Biochemist: The target is an HNH nuclease domain-containing protein from Mesorhizobium: MAGGGLMVKSTLPPRFKFSSAPRFKAIEVKTNTGRHRISPRKRGYDARWDRLAMAFRRANPYCRFCEQEGRDGLADVTDHILPAHEYPDLRYVWSNFQSLCSFHHDNLKQKLEHYARKNGLLDKLAEWSADPDSRPVHLRPIPK

The starting binder is an antibody Fv, numbered sequentially along each chain: VH: QVQLVQSGGGVVQPGRSLKLSCLASGYNITDYNMNWVKQRPGRGLEWIGRIWPRVGLTHYNQDFKDRFTISRDKSKNTLYLQMNSLRPEDTAVYYCARNKKQGLGDWGQGTLVTVSS VL: DIQMTQSPSTLSASVGDRVTITCKASENILDFLSWYQQKPGKAPKLLIYGATFLQTGVPSRFSGSGSGTDFTLTISSLQPDDFATYYCGQNAKLPVTFGQGTKVEVK

Backbone model:
Amino acid sequence: MAGGGLMVKSTLPPRFKFSSAPRFKAIEVKTNTGRHRISPRKRGYDARWDRLAMAFRRANPYCRFCEQEGRDGLADVTDHILPAHEYPDLRYVWSNFQSLCSFHHDNLKQKLEHYARKNGLLDKLAEWSADPDSRPVHLRPIPK
Amino acid sequence: QVQLVQSGGGVVQPGRSLKLSCLASGYNITDYNMNWVKQRPGRGLEWIGRIWPRVGLTHYNQDFKDRFTISRDKSKNTLYLQMNSLRPEDTAVYYCARNKKQGLGDWGQGTLVTVSS
Amino acid sequence: DIQMTQSPSTLSASVGDRVTITCKASENILDFLSWYQQKPGKAPKLLIYGATFLQTGVPSRFSGSGSGTDFTLTISSLQPDDFATYYCGQNAKLPVTFGQGTKVEVK
């Protein structure tokens, strides 16, 4: 049972440390959630997300999925490892963020989320982000 | 090399508590779901629950959720199982295990807990 | 909860035999089925993940097949090191559940 069964300790994001030494400027990202009910008040709420997302990419400038594939791809977006719609208490939790390039975000991560929703497997997205060999077979990286 | 080194077991009386530890090395525990599994002597495997240590998200087998709590200390790379109100049927070997490759890919050596009067 | 039923519970075999162990899930678990080997006094060891893929370091005489609800572990030519208890486990749906085990022992 999802709702009242979520047990997350210390859900507040850790204090951001600007002393982390990023070597690269994060690319400014205009996020589009695919939801068409954005209002001015949601834009203000999106401003908190925009600040956190930019700070995260400044500290984490490389696409996580590119690195797993042996490449040094730059991050274009800050992605929720577990999607915020189903996990609203994790929306602003720094530990639930990862940096992705637009290709991986819009293709591989979207496909993983769709597959997870279709099959009731959302709780596997953390594993699938960390371990490509745990992904559904048709969504694993092609061997080099 | 990934290793999961367990500690904290022993002999206790019914109604008492124990806290088991599982120290991970060779990887950062925040990157993988971590599990506790119970095995009574001569019996099969029973899943207790799981934590995603990165954010502390837990899921429990209903048989254990009221008495057992899974936690972690990210700075020590360590997973814990707090066991309260222990009963004789809790006598078992307890394993920690890491999710990997759609299964429990790495296992600790096991910790024996004996609950007897 | 998804029930995992293994057959047989005990199997007597000789070195060189072909050994087949089956595992049935009470509902569709896709390919989220793993096989584990456990020797007395030791932790379980992952053999097969994703129903059919060999874990690193596992001999090629082990193979897995099946999807959905019916799964099989096969040892093509049993070796002395293979006398152990084998478990299937599903990780498609919480709670994670295991079969009751199959003990492979010397005939």
């Amino acid at each position: 049972m999802a709702g009242g069964g979520l047990m997350v300790k210390s859900t507040l994001p850790p204090r951001f440390k600007f002393s982390s030494a990023p070597r690269f400027k994060a690319i400014e990202v205009k996020t589009n959630t695919g939801r068409h009910r954005i209002s001015p008040r949601k834009r203000g709420y999106d401003a908190r997300w925009d600040r956190l997302a930019m700070a995260f990419r400044r500290a984490n400038p490389y696409c996580r999925f590119c690195e797993q594939e042996g490449r040094d791809g730059l991050a274009d977006v800050t992605d929720h490892i577990l999607p915020a719609h189903e996990y609203p208490d994790l929306r602003y939790v720094w530990s639930n963020f990862q940096s992705l390039c637009s290709f991986h975000h819009d293709n591989l991560k979207q496909k993983l989320e769709h597959y997870a929703r279709k099959n009731g497997l959302l709780d596997k997205l953390a594993e699938w982000s960390a371990d490509p060999d745990s992904r559904p077979v048709h969504l694993r990286p092609i061997p080099k | 090399q990934v290793q999961l080194v367990q500690s904290g077991g022993g002999v206790v009386q019914p109604g008492r508590s124990l806290k088991l530890s599982c120290l991970a090395s060779g990887y950062n525990i925040t990157d993988y779901n971590m599990n506790w599994v119970k095995q009574r002597p001569g019996r099969g495997l029973e899943w207790i629950g799981r934590i995603w240590p990165r954010v502390g998200l837990t899921h429990y087998n209903q048989d254990f959720k009221d008495r057992f709590t899974i936690s972690r200390d990210k700075s020590k790379n360590t997973l814990y199982l707090q066991m309260n109100s222990l009963r004789p049927e809790d006598t078992a070997v307890y394993y920690c295990a890491r999710n990997k490759k759609q299964g429990l890919g790495d296992w600790g050596q096991g910790t024996l807990v004996t609950v007897s009067s | 909860d998804i029930q995992m039923t293994q057959s047989p519970s005990t199997l007597s075999a000789s070195v060189g035999d072909r050994v087949t162990i089956t595992c049935k899930a009470s509902e569709n678990i896709l390919d989220f089925l793993s096989w584990y080997q456990q020797k007395p006094g030791k932790a379980p060891k992952l053999l097969i993940y994703g129903a059919t893929f060999l874990q690193t370091g596992v001999p090629s005489r082990f193979s897995g097949s099946g999807s959905g609800t019916d799964f099989t572990l096969t040892i093509s030519s049993l070796q002395p090191d293979d006398f152990a208890t084998y478990y299937c486990g599903q990780n498609a749906k919480l709670p994670v559940t295991f079969g009751q085990g199959t003990k492979v022992e010397v005939k």

What does the site look like?

Structural biologist: All structures and binding outcomes here are computed, not measured. The target offers hydrophobic surface at I81, L82 and L90, a helical stretch carrying L121, D123, K124, E127 and W128, and an acidic patch at D131 and D133, beside S134.

Biochemist: The first step is heavy-chain K101R + light-chain N91D. What happens?

Structural biologist: The backbone of K101, in CDR-H3, hydrogen-bonds to target D131 and S134, while N91, in CDR-L3, hydrogen-bonds to target K124. Predicted binding is improved, and both mutations are kept. R101 forms a salt bridge with target D133, and D91 with K124. Better charge pairing probably helps, though neither mutation can be credited separately.

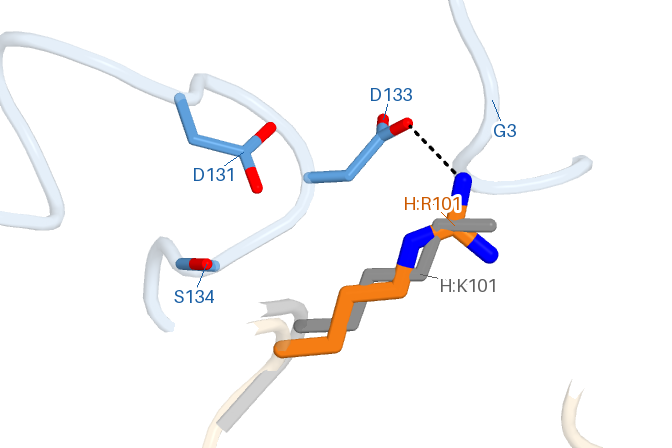
Heavy-chain K101R near target D131, D133 and S134, with the old side chain gray, the new one orange and target residues blue. These views use one predicted model apiece and draw its polar contacts as dashes; the discussion ignores those that don't recur across predictions.

Biochemist: What about heavy-chain V55I + light-chain L94F?

Structural biologist: V55, in CDR-H2, rests against target L90, S95 and N96, and L94, in CDR-L3, grazes target D123. The pair ranks far worse than the best design so far and is dropped. The binder shifts, I55 retains only L90, and F94 gains nothing. Heavy-chain R50 also loses its salt bridge to D123. The extra bulk may disturb the fit.

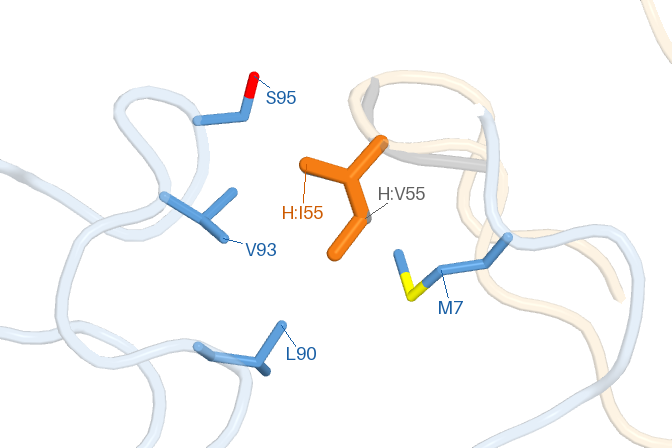
Heavy-chain V55I near target L90, V93 and S95, with the old binder laid onto the new pose.

Biochemist: And heavy-chain D31I+R101H?

Structural biologist: D31, in CDR-H1, brushes target A130, while R101 pairs with target D133 and bonds through its backbone to S134. Computed binding goes down sharply, so neither is kept. The variant cannot be placed reliably, leaving its contacts unknown. Histidine is shorter than arginine and mostly neutral, so it may not sustain the salt bridge, but D31I could also contribute.

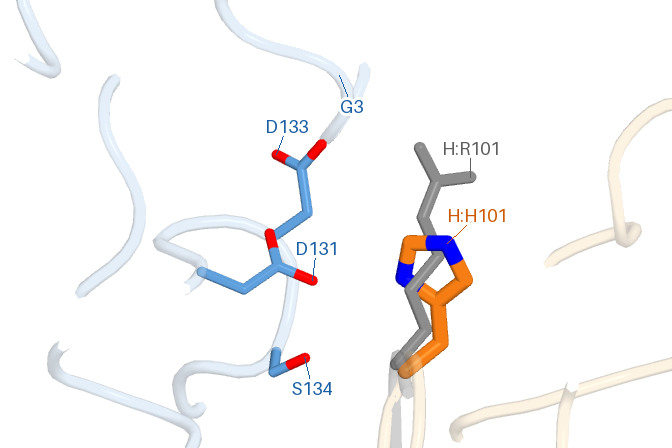
Heavy-chain R101H near target D131, D133 and S134, with the variant laid onto the earlier design's pose.

Biochemist: What does light-chain D91K do?

Structural biologist: D91 holds target K124 through a salt bridge and a backbone hydrogen bond. The variant underperforms badly in silico, and aspartate stays. No dependable pose emerges, but this single mutation isolates the position. The likely cause is repulsion between the new lysine and K124.

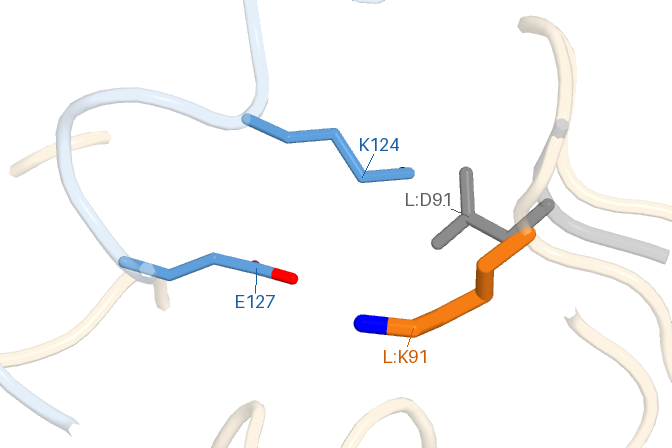
Light-chain D91K with target K124 and E127.

Biochemist: How does heavy-chain Q102N fare?

Structural biologist: Q102, in CDR-H3, lies against target S134. The variant is predicted to bind more tightly and becomes the best design so far. In an adjusted pose, N102 hydrogen-bonds to target W128 and the backbone of S134, while the backbones of N102 and heavy-chain R101 both bond to target E127. Shortening the side chain by one carbon seems to place the same amide where it finds more partners.

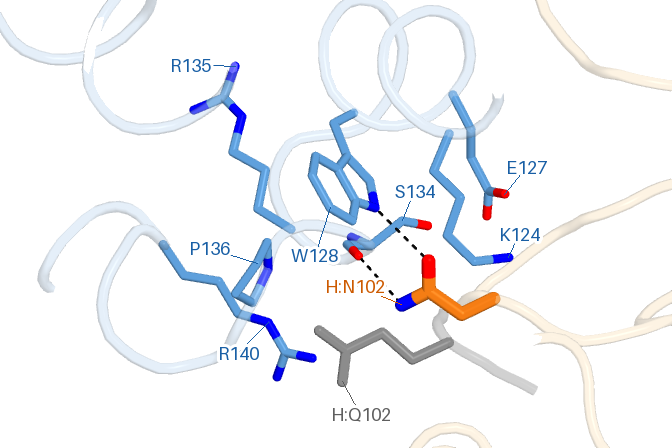
Heavy-chain Q102N among target E127, W128 and S134.

Biochemist: Next is heavy-chain Y32S+W52Y. What do those aromatics touch?

Structural biologist: Y32, in CDR-H1, leans on target D131, and W52, in CDR-H2, covers target I81, L82 and A126. Predicted binding is greatly reduced, and the pair is discarded. The pose moves, S32 makes no lasting contact, and both Y52 and heavy-chain R54 lose I81. Smaller side chains probably bury less surface, though either mutation could be responsible.

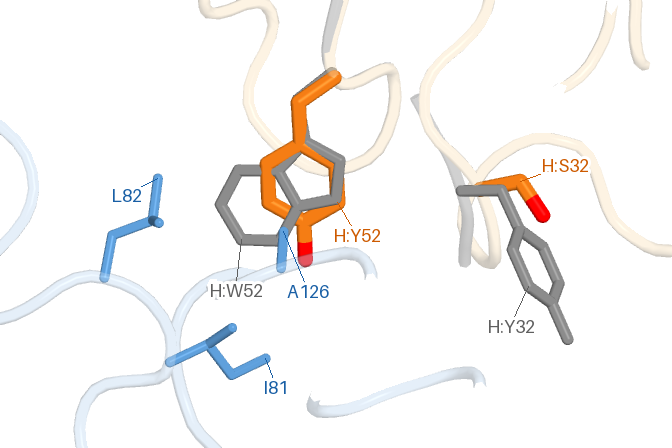
Heavy-chain Y32S+W52Y with target I81, L82 and A126, the old binder laid onto the new pose.

Biochemist: What comes of heavy-chain N99T+G103A?

Structural biologist: Both sit in CDR-H3, where N99 just reaches target E127 and G103 has no stable partner. This step ranks worse and is not kept. The pose shifts, yet T99 and A103 engage the target as little as their predecessors do, so the contacts don't explain the decline.

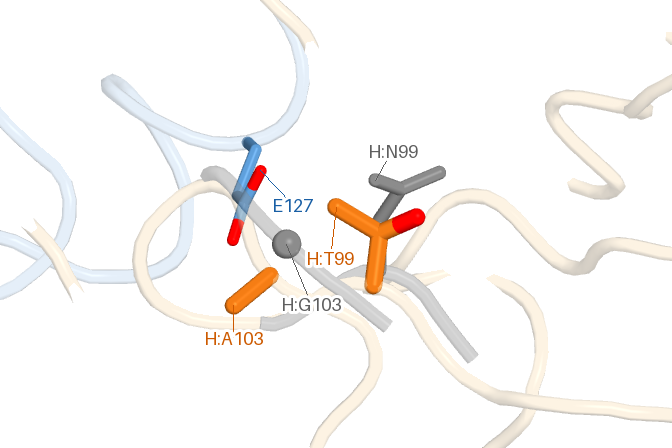
Heavy-chain N99T+G103A with target E127.

Biochemist: And light-chain L30I?

Structural biologist: L30, in CDR-L1, sits against target N119. Predicted binding is essentially unchanged, so the best design so far keeps leucine. Isoleucine makes the same contact despite a shift in pose, suggesting that either shape serves here.

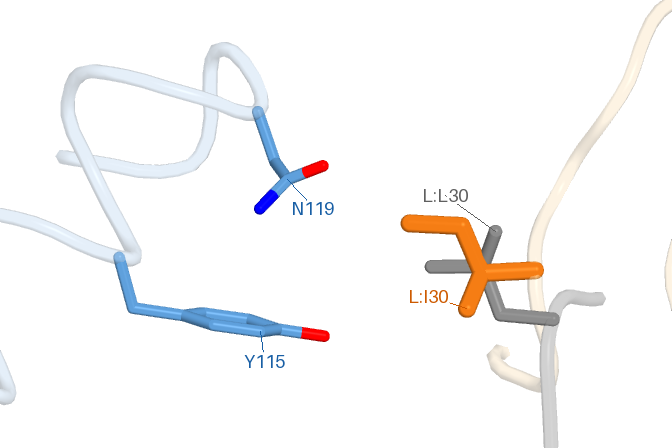
Light-chain L30I beside target Y115 and N119.

Biochemist: What happens with heavy-chain W52Y+N102R?

Structural biologist: W52 spans target I81, L82 and A126, and N102 hydrogen-bonds with target E127, W128 and S134. The variant is predicted to bind far more weakly and is set aside. Its placement is too uncertain to read contacts from. A long arginine may not fit where asparagine does, and the smaller ring may also cost packing.

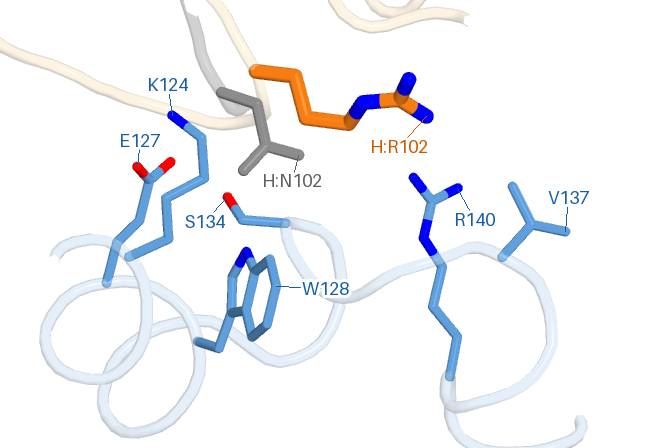
Heavy-chain N102R near target E127, W128 and S134, with the variant laid onto the earlier design's pose.

Biochemist: How about heavy-chain W52F+K100R?

Structural biologist: W52 has those same hydrophobic partners, and K100, in CDR-H3, forms a salt bridge with target D131. Computed binding goes down steeply, and neither mutation is carried forward. In the altered pose, R100 keeps the bridge and adds packing against D131, while F52 loses target I81. That points toward the smaller ring as the cause, without isolating it.

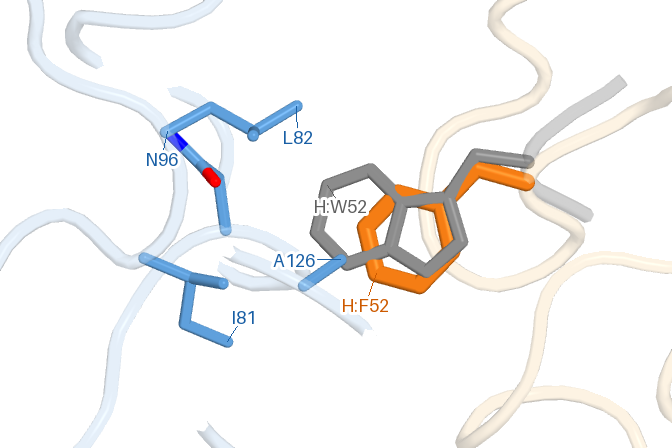
Heavy-chain W52F with target I81, L82, N96 and A126.

Biochemist: And heavy-chain W52L+R101Y?

Structural biologist: W52 again starts on its hydrophobic patch. R101 lies against target D133, its backbone bonded to E127 and S134. This pair ranks far worse and is dropped. The binder moves, leaving L52 only skimming target L82, D123 and A126. Y101 still meets D133 but lacks the backbone bonds. Lost packing and lost positive charge are both plausible causes.

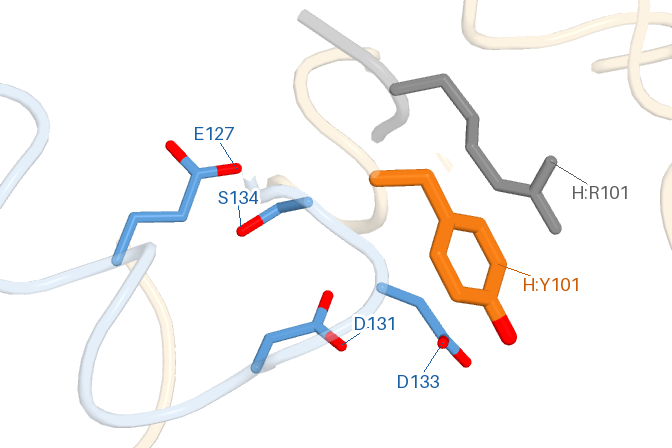
Heavy-chain R101Y with target E127, D131, D133 and S134.

Biochemist: What does heavy-chain V55I+G56T give?

Structural biologist: In CDR-H2, V55 contacts target L90, S95 and N96, and G56 grazes target S10. Predicted binding is much reduced, so both original residues stay. I55 loses N96, T56 finds no steady partner, and heavy-chain R54 comes off target I81. Both V55I variants lose the N96 contact, hinting at a snug site, although replacing glycine could also strain the loop.

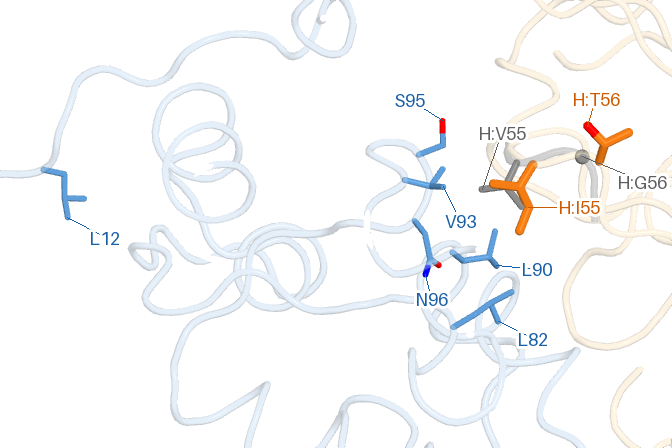
Heavy-chain V55I+G56T near target L90, S95 and N96.

Biochemist: How does heavy-chain N33R+R101S turn out?

Structural biologist: N33, in CDR-H1, hydrogen-bonds to the backbone of target D123, and R101 contacts target E127, D133 and S134. The variant underperforms heavily in silico and is discarded. R33 gains salt bridges to D123 and E127 but presses against the positive target K124. S101 loses D133, and heavy-chain N102 loses its bond to target W128. Those costs may outweigh the new bridges.

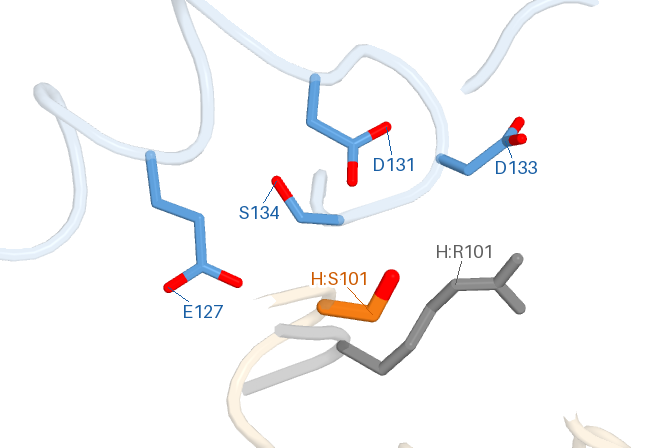
Heavy-chain R101S with target E127, D131, D133 and S134.

Biochemist: What about heavy-chain T30D + light-chain A92F?

Structural biologist: T30, in CDR-H1, has no consistent contact, and A92, in CDR-L3, only brushes target G120 and L121. The pair outperforms the best design so far in silico and replaces it. F92 settles against target N119 and L121, while D30 still has no partner. As the pose shifts, heavy-chain D31 and K100 gain contacts with target A130 and E127 respectively, and light-chain L30 eases off N119. The ring plausibly fills unused space, though T30D may contribute indirectly.

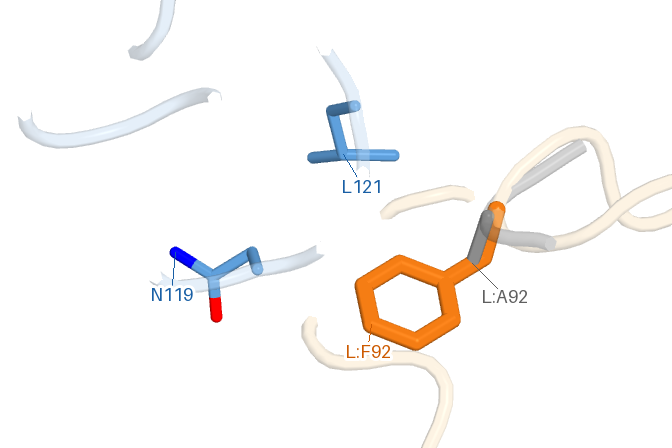
Light-chain A92F beside target N119 and L121.

Biochemist: And light-chain L30I+V96Y?

Structural biologist: L30 now only skims target Y115 and N119, and V96, in CDR-L3, makes no lasting contact. Computed binding goes up, and both are kept. I30 remains peripheral and Y96 just reaches target K124. The pose shifts, with heavy-chain R101 gaining a salt bridge to target D131 and heavy-chain D31 losing one to target R64. Heavy-chain R50 also no longer sits near the like-charged K124. The benefit may therefore be indirect. The earlier neutral result for L30I points toward V96Y, but the background has since changed.

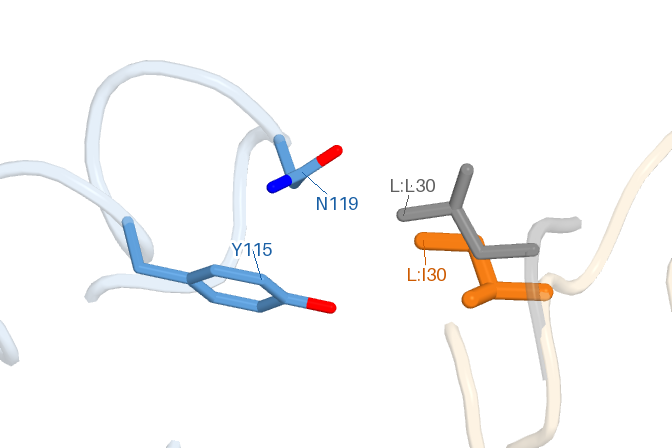
Light-chain L30I with target Y115 and N119.

Biochemist: Which design is best overall?

Structural biologist: The one carrying heavy-chain T30D+K101R+Q102N and light-chain L30I+N91D+A92F+V96Y. It ranks far better than the start, with a confidently predicted interface: VH: QVQLVQSGGGVVQPGRSLKLSCLASGYNIDDYNMNWVKQRPGRGLEWIGRIWPRVGLTHYNQDFKDRFTISRDKSKNTLYLQMNSLRPEDTAVYYCARNKRNGLGDWGQGTLVTVSS VL: DIQMTQSPSTLSASVGDRVTITCKASENIIDFLSWYQQKPGKAPKLLIYGATFLQTGVPSRFSGSGSGTDFTLTISSLQPDDFATYYCGQDFKLPYTFGQGTKVEVK

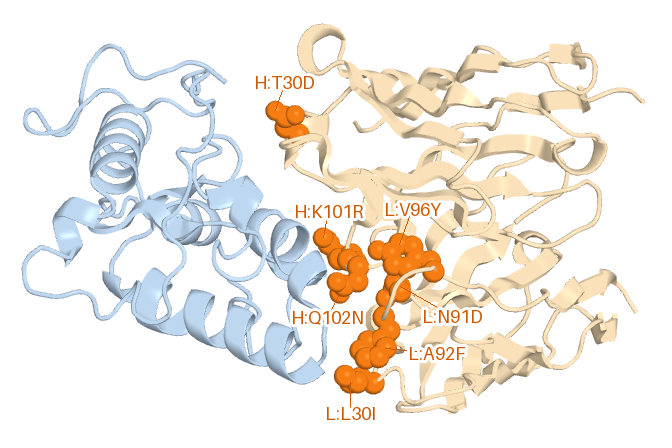
The whole final complex, with the target pale blue, the binder pale orange and side chains that differ from the start as orange spheres.

Biochemist: So what does this target want from a binder?

Structural biologist: On the heavy chain, the predictions favor a broad tryptophan at 52 over target I81, L82 and A126, and a compact valine at 55 against target L90, S95 and N96. They favor arginine at 101 facing target D131 and D133, and a short amide at 102 bonding to target W128 and S134. Heavy-chain R50, never varied, pairs with target D123.

On the light chain, they favor aspartate at 91 beside target K124, and an aromatic ring at 92 joining the unchanged F32 on target L121. Tyrosine at 96 accompanies a gain, with little direct contact.

They argue against positive charge beside target K124 and, on the heavy chain, against shrinking W52, enlarging V55, lengthening N102 or removing the charge at 101. The evidence is cleanest for light-chain 91 and heavy-chain 102, where single mutations isolate the effect. The other preferences are inferred from paired changes.